# Nanobody substitutions at a DNA repair methyltransferase interface

The target was methylated-DNA--[protein]-cysteine S-methyltransferase from Candidatus Aerophobetes.

Target sequence: MHDFLKLKLSPYWIGAVSEKGKLVKISVCYSQKDLYRSLGAALKEQTGSSSFLKRLKQDLLSYWQGERVDFTNYSLKLDRYSSFQRKVWRLTQEIPYGEVRSYKWIAKRLGSKGYRAVGQVLAHNPFPLIIPCHRVIREDKSLGGFSAGIEIKRKLLRKERINLACLYE

Starting nanobody (VHH), numbered sequentially along the chain: QVQLQESGGGLVQAGGSLRLSCAASGFTFIILSMGWYRQAPGKEREFVAAINTKGKTDYADSVKGRFTISRDNAKNTVYLQMNSLKPEDTAVYYCAAYGEEDDIYKVYWGQGTQVTVSS

Modelled complex:
């Protein structure tokens, strides 16, 4: 049985799907239509009655108000993902609020030089915000990819008081 | 030990000017850019202006044309010239330095300086 959260965090919409107290997917989108496409049409119904999703809603609201929020306490449904994906996401969760790391930093911690593979895993992150892939940038300080799009990545970084506009040539 | 020292805050009447300074010292890492943020009571800390080592600048829309950021590379000092000040510019202004060490990017903060613009 799936529980759903739908929340407007202007100018974006955020949705979450949970199952048995574990997050299945999070989406950040420009419109409700895009949320339904990403998370399913069942999201149109009334959602967010479980204590798990009520806590997530409060944390998301606090984060959007500019507060430092620790998202590492949420259980994630990871059984369908590879060992490599899980390792990349685990390292990404170690990046503190208001800090960034490079794809190279992640790859070095894995004992690997596969920057592109790390980038692909992070660009397809099913748990944005919870796994803070917006905190991973290219070595030249350009943004790189993001599962919800580069403009949302820039907005999330600015919420954490990180302005990259002057960091690259 | 990293130190960011702000100065130049104070009380000024609307339409007036102030110049903020921030001197950086004690860095053992690469400073990529320096800048200013501000925080008014009950509001989140917001971006004002930044400048990199090559003089490229960025400004918040609310301050464009009124504020000018500049730097003195020899002194590791950045300046914020604030002209045509408005009451909504009242805030604590924080110097920020954006540094990198071993692929770790961090923002370092000064203690802040109060700017008050009376109407």
């Amino acid at each position: 049985m799936h529980d759903f959260l739908k929340l407007k965090l202007s100018p974006y919409w955020i949705g979450a799907v949970s199952e048995k107290g574990k997050l299945v997917k999070i989406s950040v989108c420009y419109s409700q239509k895009d949320l339904y496409r990403s998370l399913g049409a069942a999201l149109k119904e009334q959602t967010g009655s479980s204590s798990f999703l009520k806590r997530l809603k409060q944390d998301l609201l606090s984060y959007w108000q500019g507060e430092r929020v620790d998202f590492t306490n949420y259980s994630l449904k990871l059984d369908r993902y590879s060992s490599f994906q899980r390792k990349v996401w685990r390292l990404t969760q170690e990046i503190p609020y208001g800090e960034v790391r490079s794809y190279k930093w992640i790859a070095k911690r894995l004992g690997s030089k596969g920057y592109r593979a790390v980038g692909q895993v992070l660009a397809h992150n099913p748990f944005p915000l919870i796994i803070p892939c917006h905190r991973v940038i290219r070595e030249d300080k350009s943004l790189g990819g993001f599962s919800a799009g580069i403009e949302i990545k820039r907005k999330l970084l600015r919420k954490e008081r990180i302005n990259l506009a002057c960091l690259y040539e | 030990q990293v130190q960011l020292q702000e100065s130049g805050g104070g009380l000024v009447q609307a339409g007036g000017s102030l110049r903020l300074s921030c001197a950086a010292s004690g860095f053992t890492f690469i400073i990529l850019s320096m800048g200013w943020y501000r925080q008014a009571p009950g509001k989140e800390r917001e971006f004002v202006a930044a400048i990199n080592t090559k003089g490229k600048t960025d400004y918040a829309d609310s301050v464009k044309g009124r504020f000018t950021i500049s730097r003195d590379n020899a002194k590791n000092t950045v300046y914020l010239q604030m002209n045509s000040l408005k009451p909504e510019d009242t805030a604590v202004y924080y110097c920020a330095a954006y540094g990198e060490e071993d692929d770790i990017y961090k923002v370092y903060w000064g203690q802040g300086t109060q700017v008050t613009v009376s109407s």

All structures and binding effects described here came from computation, not experiment.

## CDR3 and the target loop around V100

The first mutant carried A50K, D102N and Y105V, and its predicted binding was far weaker than that of the starting design. Binder A50 and D102 had only grazed the target, whereas Y105 had packed against target V100 and shared a backbone hydrogen bond with it. Valine may have supported that pairing poorly, but the mutant could not be placed reliably, so its contacts were unknown.

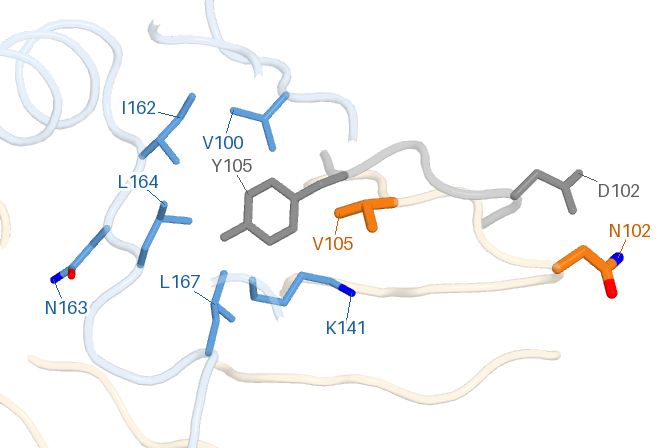
Y105V and D102N, overlaid on the earlier pose near target V100 and K141, with old side chains gray, new ones orange and target residues blue. In every panel, a dashed line is a polar contact in that particular model; some don't hold up in repeat predictions, and the text doesn't count them.

With I51M, D103M and V107W, computed binding went down sharply. Binder D103 had rested on target S102 and W105 and formed a salt bridge with K108, which methionine cannot make. The other two sites had made only marginal contact, and no clear binding mode emerged to separate the effects.

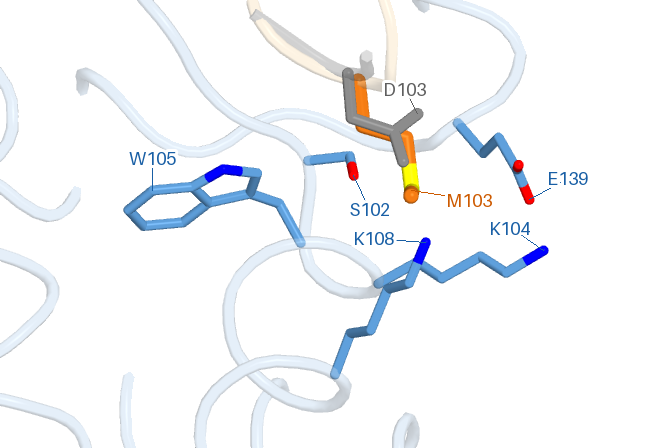
D103M beside target S102, W105, K108 and E139.

The combination S33A, Y98F and I104E was predicted to be very damaging. Binder S33 had touched target C166, and binder I104 had lain against target R101. Glutamate might seem a natural partner for that arginine, but no credible complex supported such a pairing.

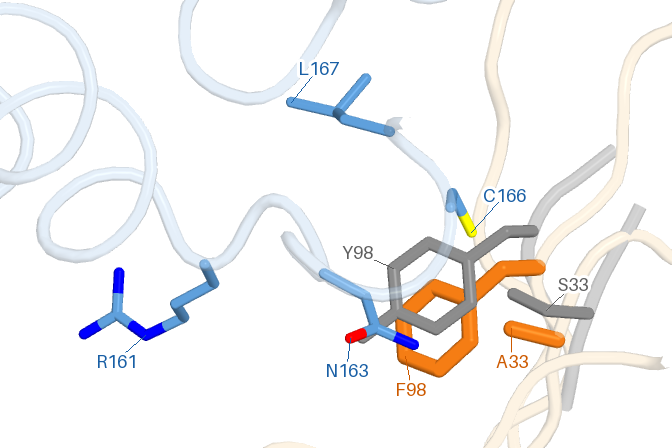
Y98F and S33A near target R161, N163, C166 and L167.

Predicted binding was also much weaker for K56Y, I104Q and Y105V. These replaced the binder lysine that had hydrogen-bonded to the backbone of target A165, along with the residues covering target R101 and V100. Where the new side chains sat remained uncertain.

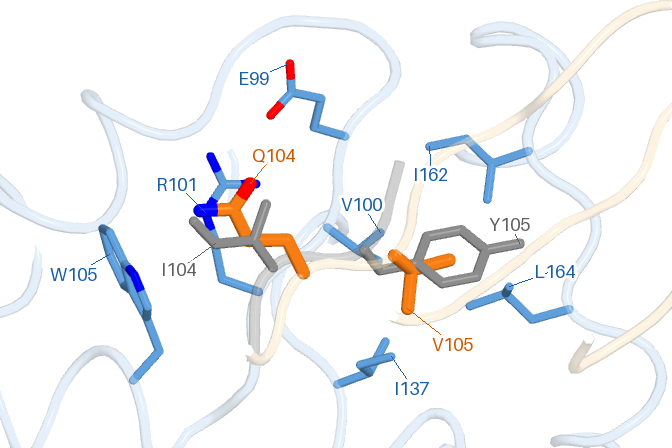
Y105V and I104Q with target V100, R101 and I137.

I51T, E100D and K106L together sent computed binding far down. Binder E100 had formed a salt bridge with target K141, and binder K106 had lain against target E99. A shorter acid and a lost positive charge may have spoiled the electrostatic fit, though there was no dependable structure to check.

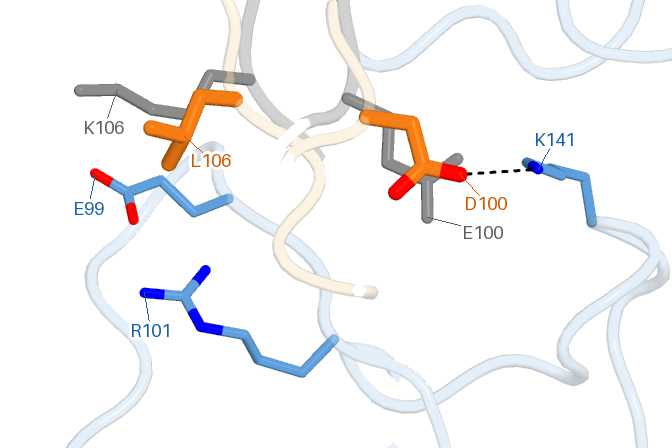
K106L and E100D near target E99, R101 and K141.

## CDR1, CDR2 and the target's C-terminal region

The mutant with N52Y, D103E and K106L had far weaker predicted binding and no settled orientation. Binder N52 had hydrogen-bonded to the backbone of target C166, a role that a bulky tyrosine might fill badly. Keeping the charge at binder position 103 was not enough to preserve the complex.

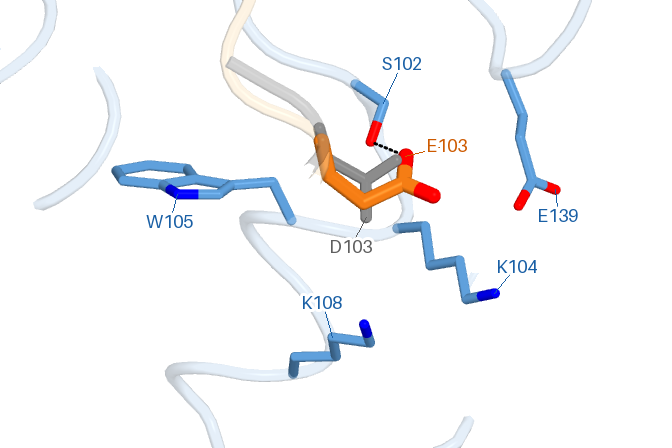
D103E among target S102, W105, K108 and E139.

S33F, D58S and Y98Q were predicted to be tolerated, leaving computed binding about level. Binder S58 lacked the aspartate's hydrogen bond to target N163, binder F33 only brushed that residue, and binder Q98 made no lasting contact. Packing on target C166, L167 and E169 also diminished, so the contacts did not explain the even result. The starting nanobody remained the best design so far.

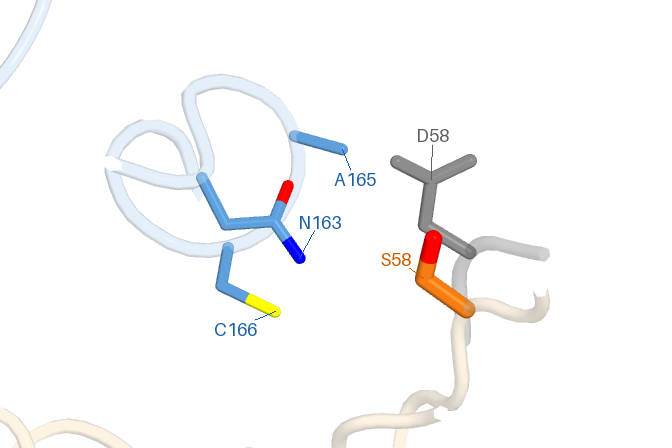
D58S beside target N163, A165 and C166.

Computed binding fell steeply with L32D, D102Y and I104L. Binder L32 had packed against target K141 and L167. Aspartate could suit the lysine but would offer the leucine little nonpolar surface, a possible cost that the uncertain model could not confirm.

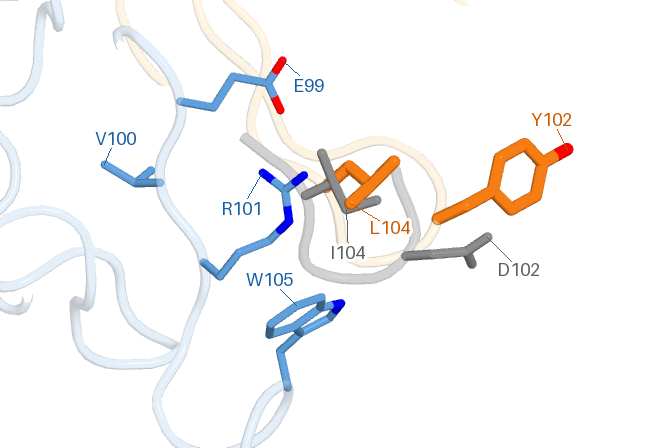
I104L and D102Y near target V100, R101 and W105.

For S33N, N52S and K106G, the prediction was much weaker binding, with no convincing placement. Binder S33 and N52 had both contacted target C166. Glycine removed the side chain that had met target E99 and may also have loosened CDR3.

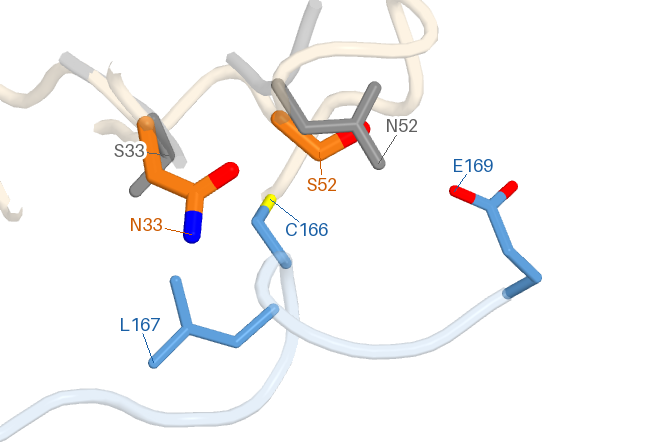
N52S and S33N, overlaid on the earlier pose near target C166, L167 and E169.

## Along CDR3 and its neighbouring loops

The adjacent substitutions I104T, Y105F and K106N were predicted to be severely damaging. The original residues had lain on target R101, V100 and E99, respectively. Although phenylalanine kept an aromatic ring in the middle, the altered stretch found no reliable fit.

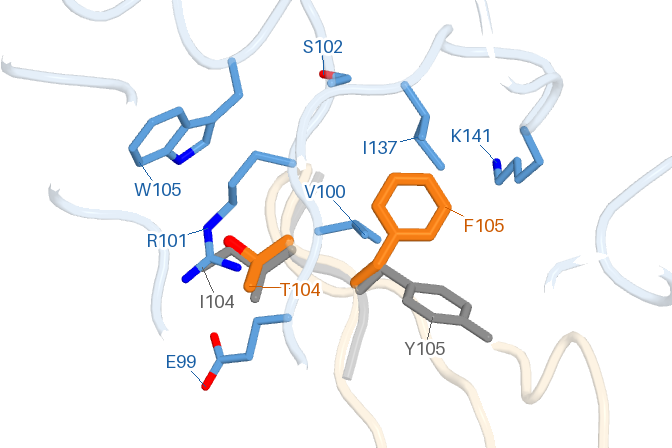
Y105F and I104T with target V100, R101, I137 and K141.

With L32P, Y98L and E100R, predicted binding became far stronger. Binder Y98 had hardly reached the target, but L98 packed against target L164 and A165, suggesting a better fit to this nonpolar patch. The charge reversal at binder position 100 exchanged a salt bridge to target K141 for one to E139, while proline gave up most of the packing at binder position 32.

Elsewhere, binder S33 gained a hydrogen bond to the backbone of target L164, binder Y37 switched its hydrogen bond from target R161 to N163, and binder K56 lost its bond to target A165. No substitution could be credited alone, and all three were carried forward in the best design so far.

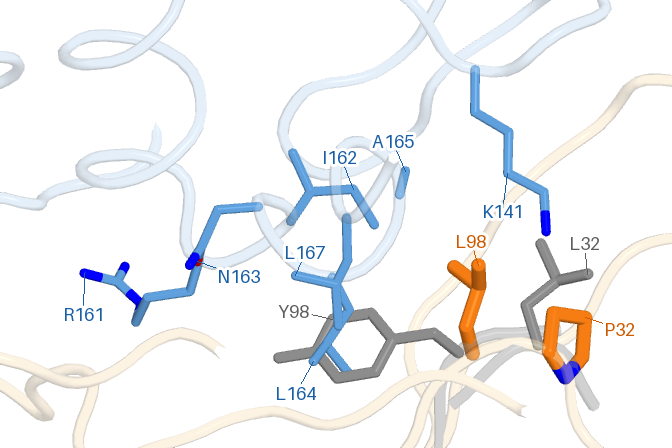
Y98L and L32P near target K141, L164, A165 and L167.

On that background, S33D, L98Y and D103N lowered computed binding greatly and left the geometry unresolved. Binder S33 and L98 had both packed on target L164, where a new charge and the returning tyrosine may have fitted poorly. Binder D103, by then hydrogen-bonded to target S102, also lost its charge.

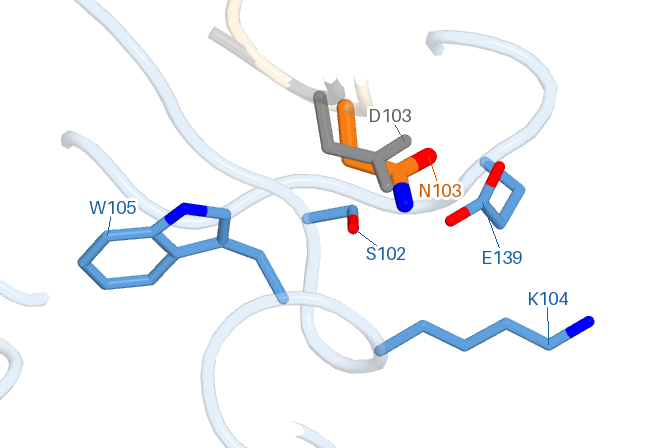
D103N beside target S102, K104, W105 and E139.

A mutant bearing T53S, I104Y and K106V was predicted to bind far more weakly than the best design so far. Binder T53 had made no stable contact, so the substitutions facing target R101 and E99 seemed the likelier causes. Their new contacts could not be established.

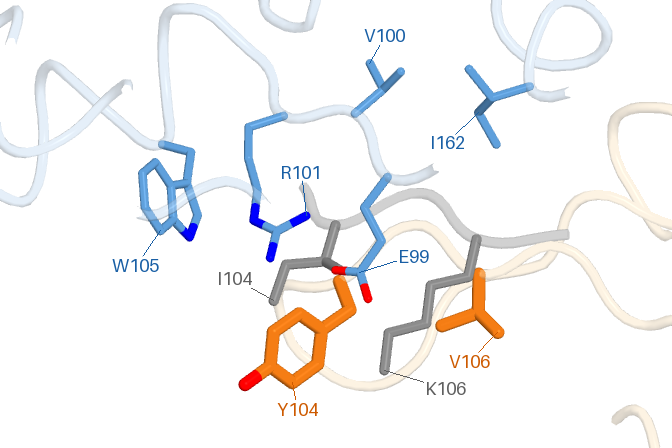
I104Y and K106V, overlaid on the earlier pose near target E99, V100 and R101.

M34W, N52I and I104Q were predicted to do heavy damage, and yielded no trustworthy complex. Binder N52 had packed on target L167, and binder I104 on target R101. Binder M34 had scarcely met the target, but this position usually points into the nanobody core, which tryptophan might have crowded.

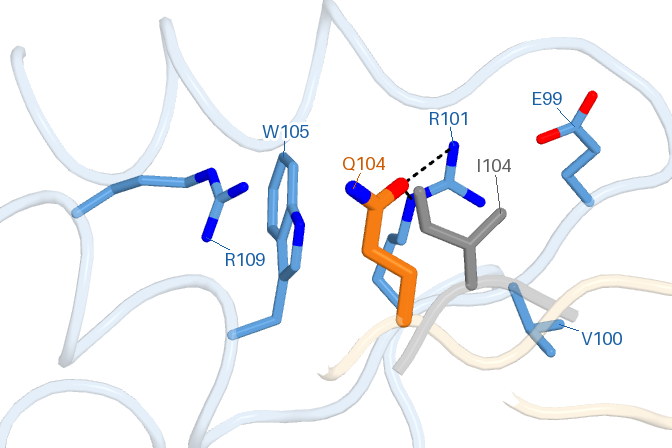
I104Q near target E99, R101 and W105.

Computed binding went up with P32L, R100E and V107T, the first two of which restored starting residues. Binder L32 again packed on target K141 and L167, whereas binder E100 had no steady partner in place of the arginine's salt bridge. Binder V107 had packed on target I162 and L164; threonine, similar in size but bearing a hydroxyl, hydrogen-bonded to the backbone of target R161.

Binder N52 and D58 regained hydrogen bonds to target C166 and N163, while binder S33 and Y37 lost theirs. The benefit may have reflected this whole rearrangement, and the mutant became the best design so far.

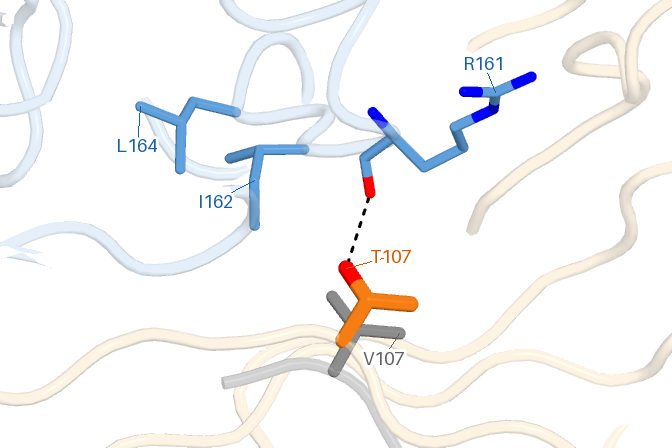
V107T beside target R161, I162 and L164.

## Binder positions 32 and 105 around target K141

Adding L32N, K56R and Y105P made predicted binding much weaker. Binder Y105 had packed against target V100, R101, I137 and K141 and paired with the V100 backbone. Proline, lacking both an aromatic ring and a backbone NH, held no steady contact, and neither did binder R56. The nanobody shifted, with its N32 against target Y168 and its L98 no longer on target L167.

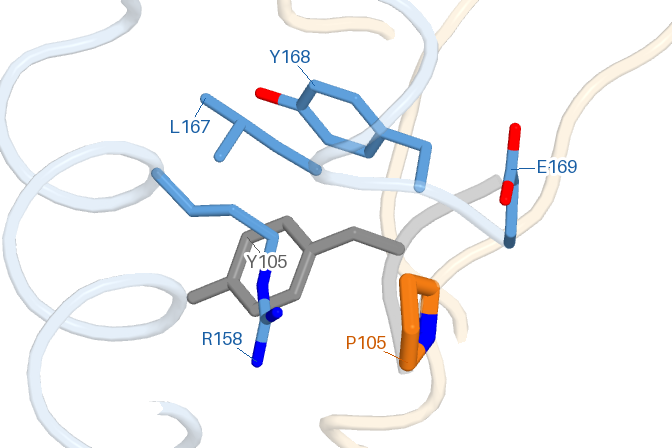
Y105P, with the old binder overlaid on the new pose, near target R158, L167, Y168 and E169.

L32F, D103H and Y105L brought a large drop in computed binding from the best design so far. Binder D103 had packed on target S102 and W105, and the other two sites had shared target K141. Both of those sites carried hydrophobic replacements, so shape may have mattered, although the new arrangement was too uncertain to tell.

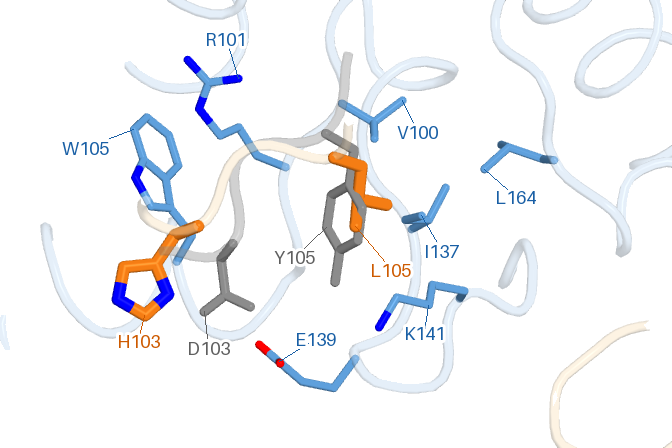
Y105L and D103H among target V100, R101, W105 and I137.

The set L32Y, N52I and Y105R was predicted to be highly damaging, with no well-defined complex. Isoleucine has no polar group to reproduce the asparagine's hydrogen bond to target C166. Arginine may also have been repelled by target R101 and K141, which the tyrosine had contacted.

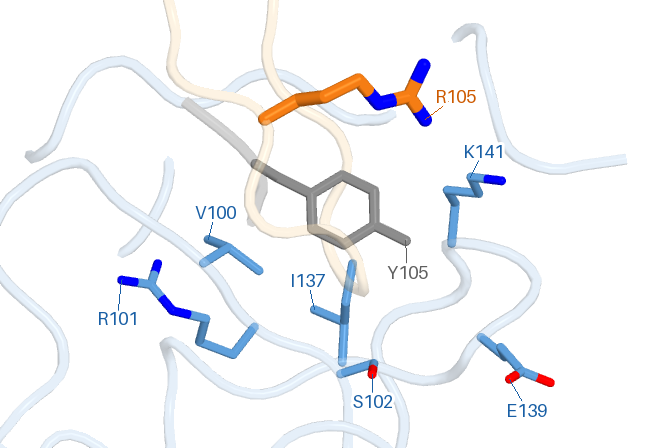
Y105R, overlaid on the earlier pose near target V100, R101, E139 and K141.

## The interface as a whole

The best design overall came from the P32L, R100E and V107T mutant. It differed from the start only by Y98L and V107T, which together gave far stronger predicted binding. Its interface was modelled with moderate confidence.

Final sequence: QVQLQESGGGLVQAGGSLRLSCAASGFTFIILSMGWYRQAPGKEREFVAAINTKGKTDYADSVKGRFTISRDNAKNTVYLQMNSLKPEDTAVYYCAALGEEDDIYKTYWGQGTQVTVSS

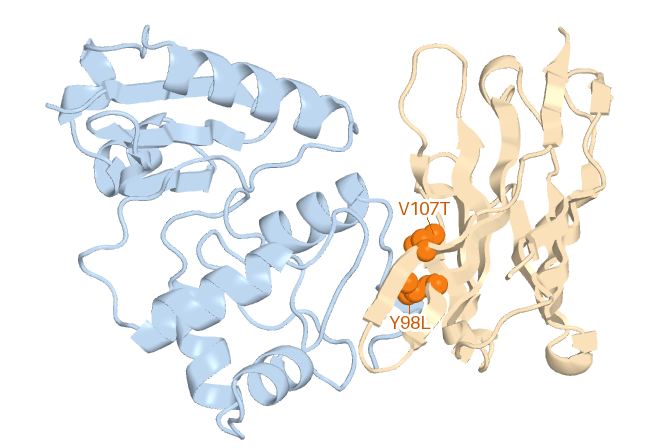
The final complex, with the target pale blue, the binder pale orange and the side chains from Y98L and V107T as orange spheres.

Above all, the predictions favored keeping binder residues 103 to 106: aspartate against target S102 and W105, isoleucine against R101, tyrosine over V100 and I137 with its backbone paired to V100, and lysine in a salt bridge with E99. Every mutant that altered this stretch had far weaker predicted binding, and none that spared it did. Because substitutions always came in groups, the need for any one residue remained an inference.

Against the target's C-terminal region, the predictions favored leucine at binder position 98, packed on target L167, together with threonine at 107, bonded to the backbone of target R161. Binder L32 added nonpolar packing, and the polar binder residues N52, K56 and D58 hydrogen-bonded to target C166, Y168 and N163. The nanobody framework contributed too, with aromatic Y37, F47 and W109 against target R161 and N163, and acidic binder E44 paired with target K159 and R161.

The predictions argued against proline or glycine in the CDR3 contact stretch, against trading binder Y105 for a smaller or positively charged residue, and against removing the charge of binder K106. Even conservative substitutions in that stretch appeared only in mutants with much weaker computed binding.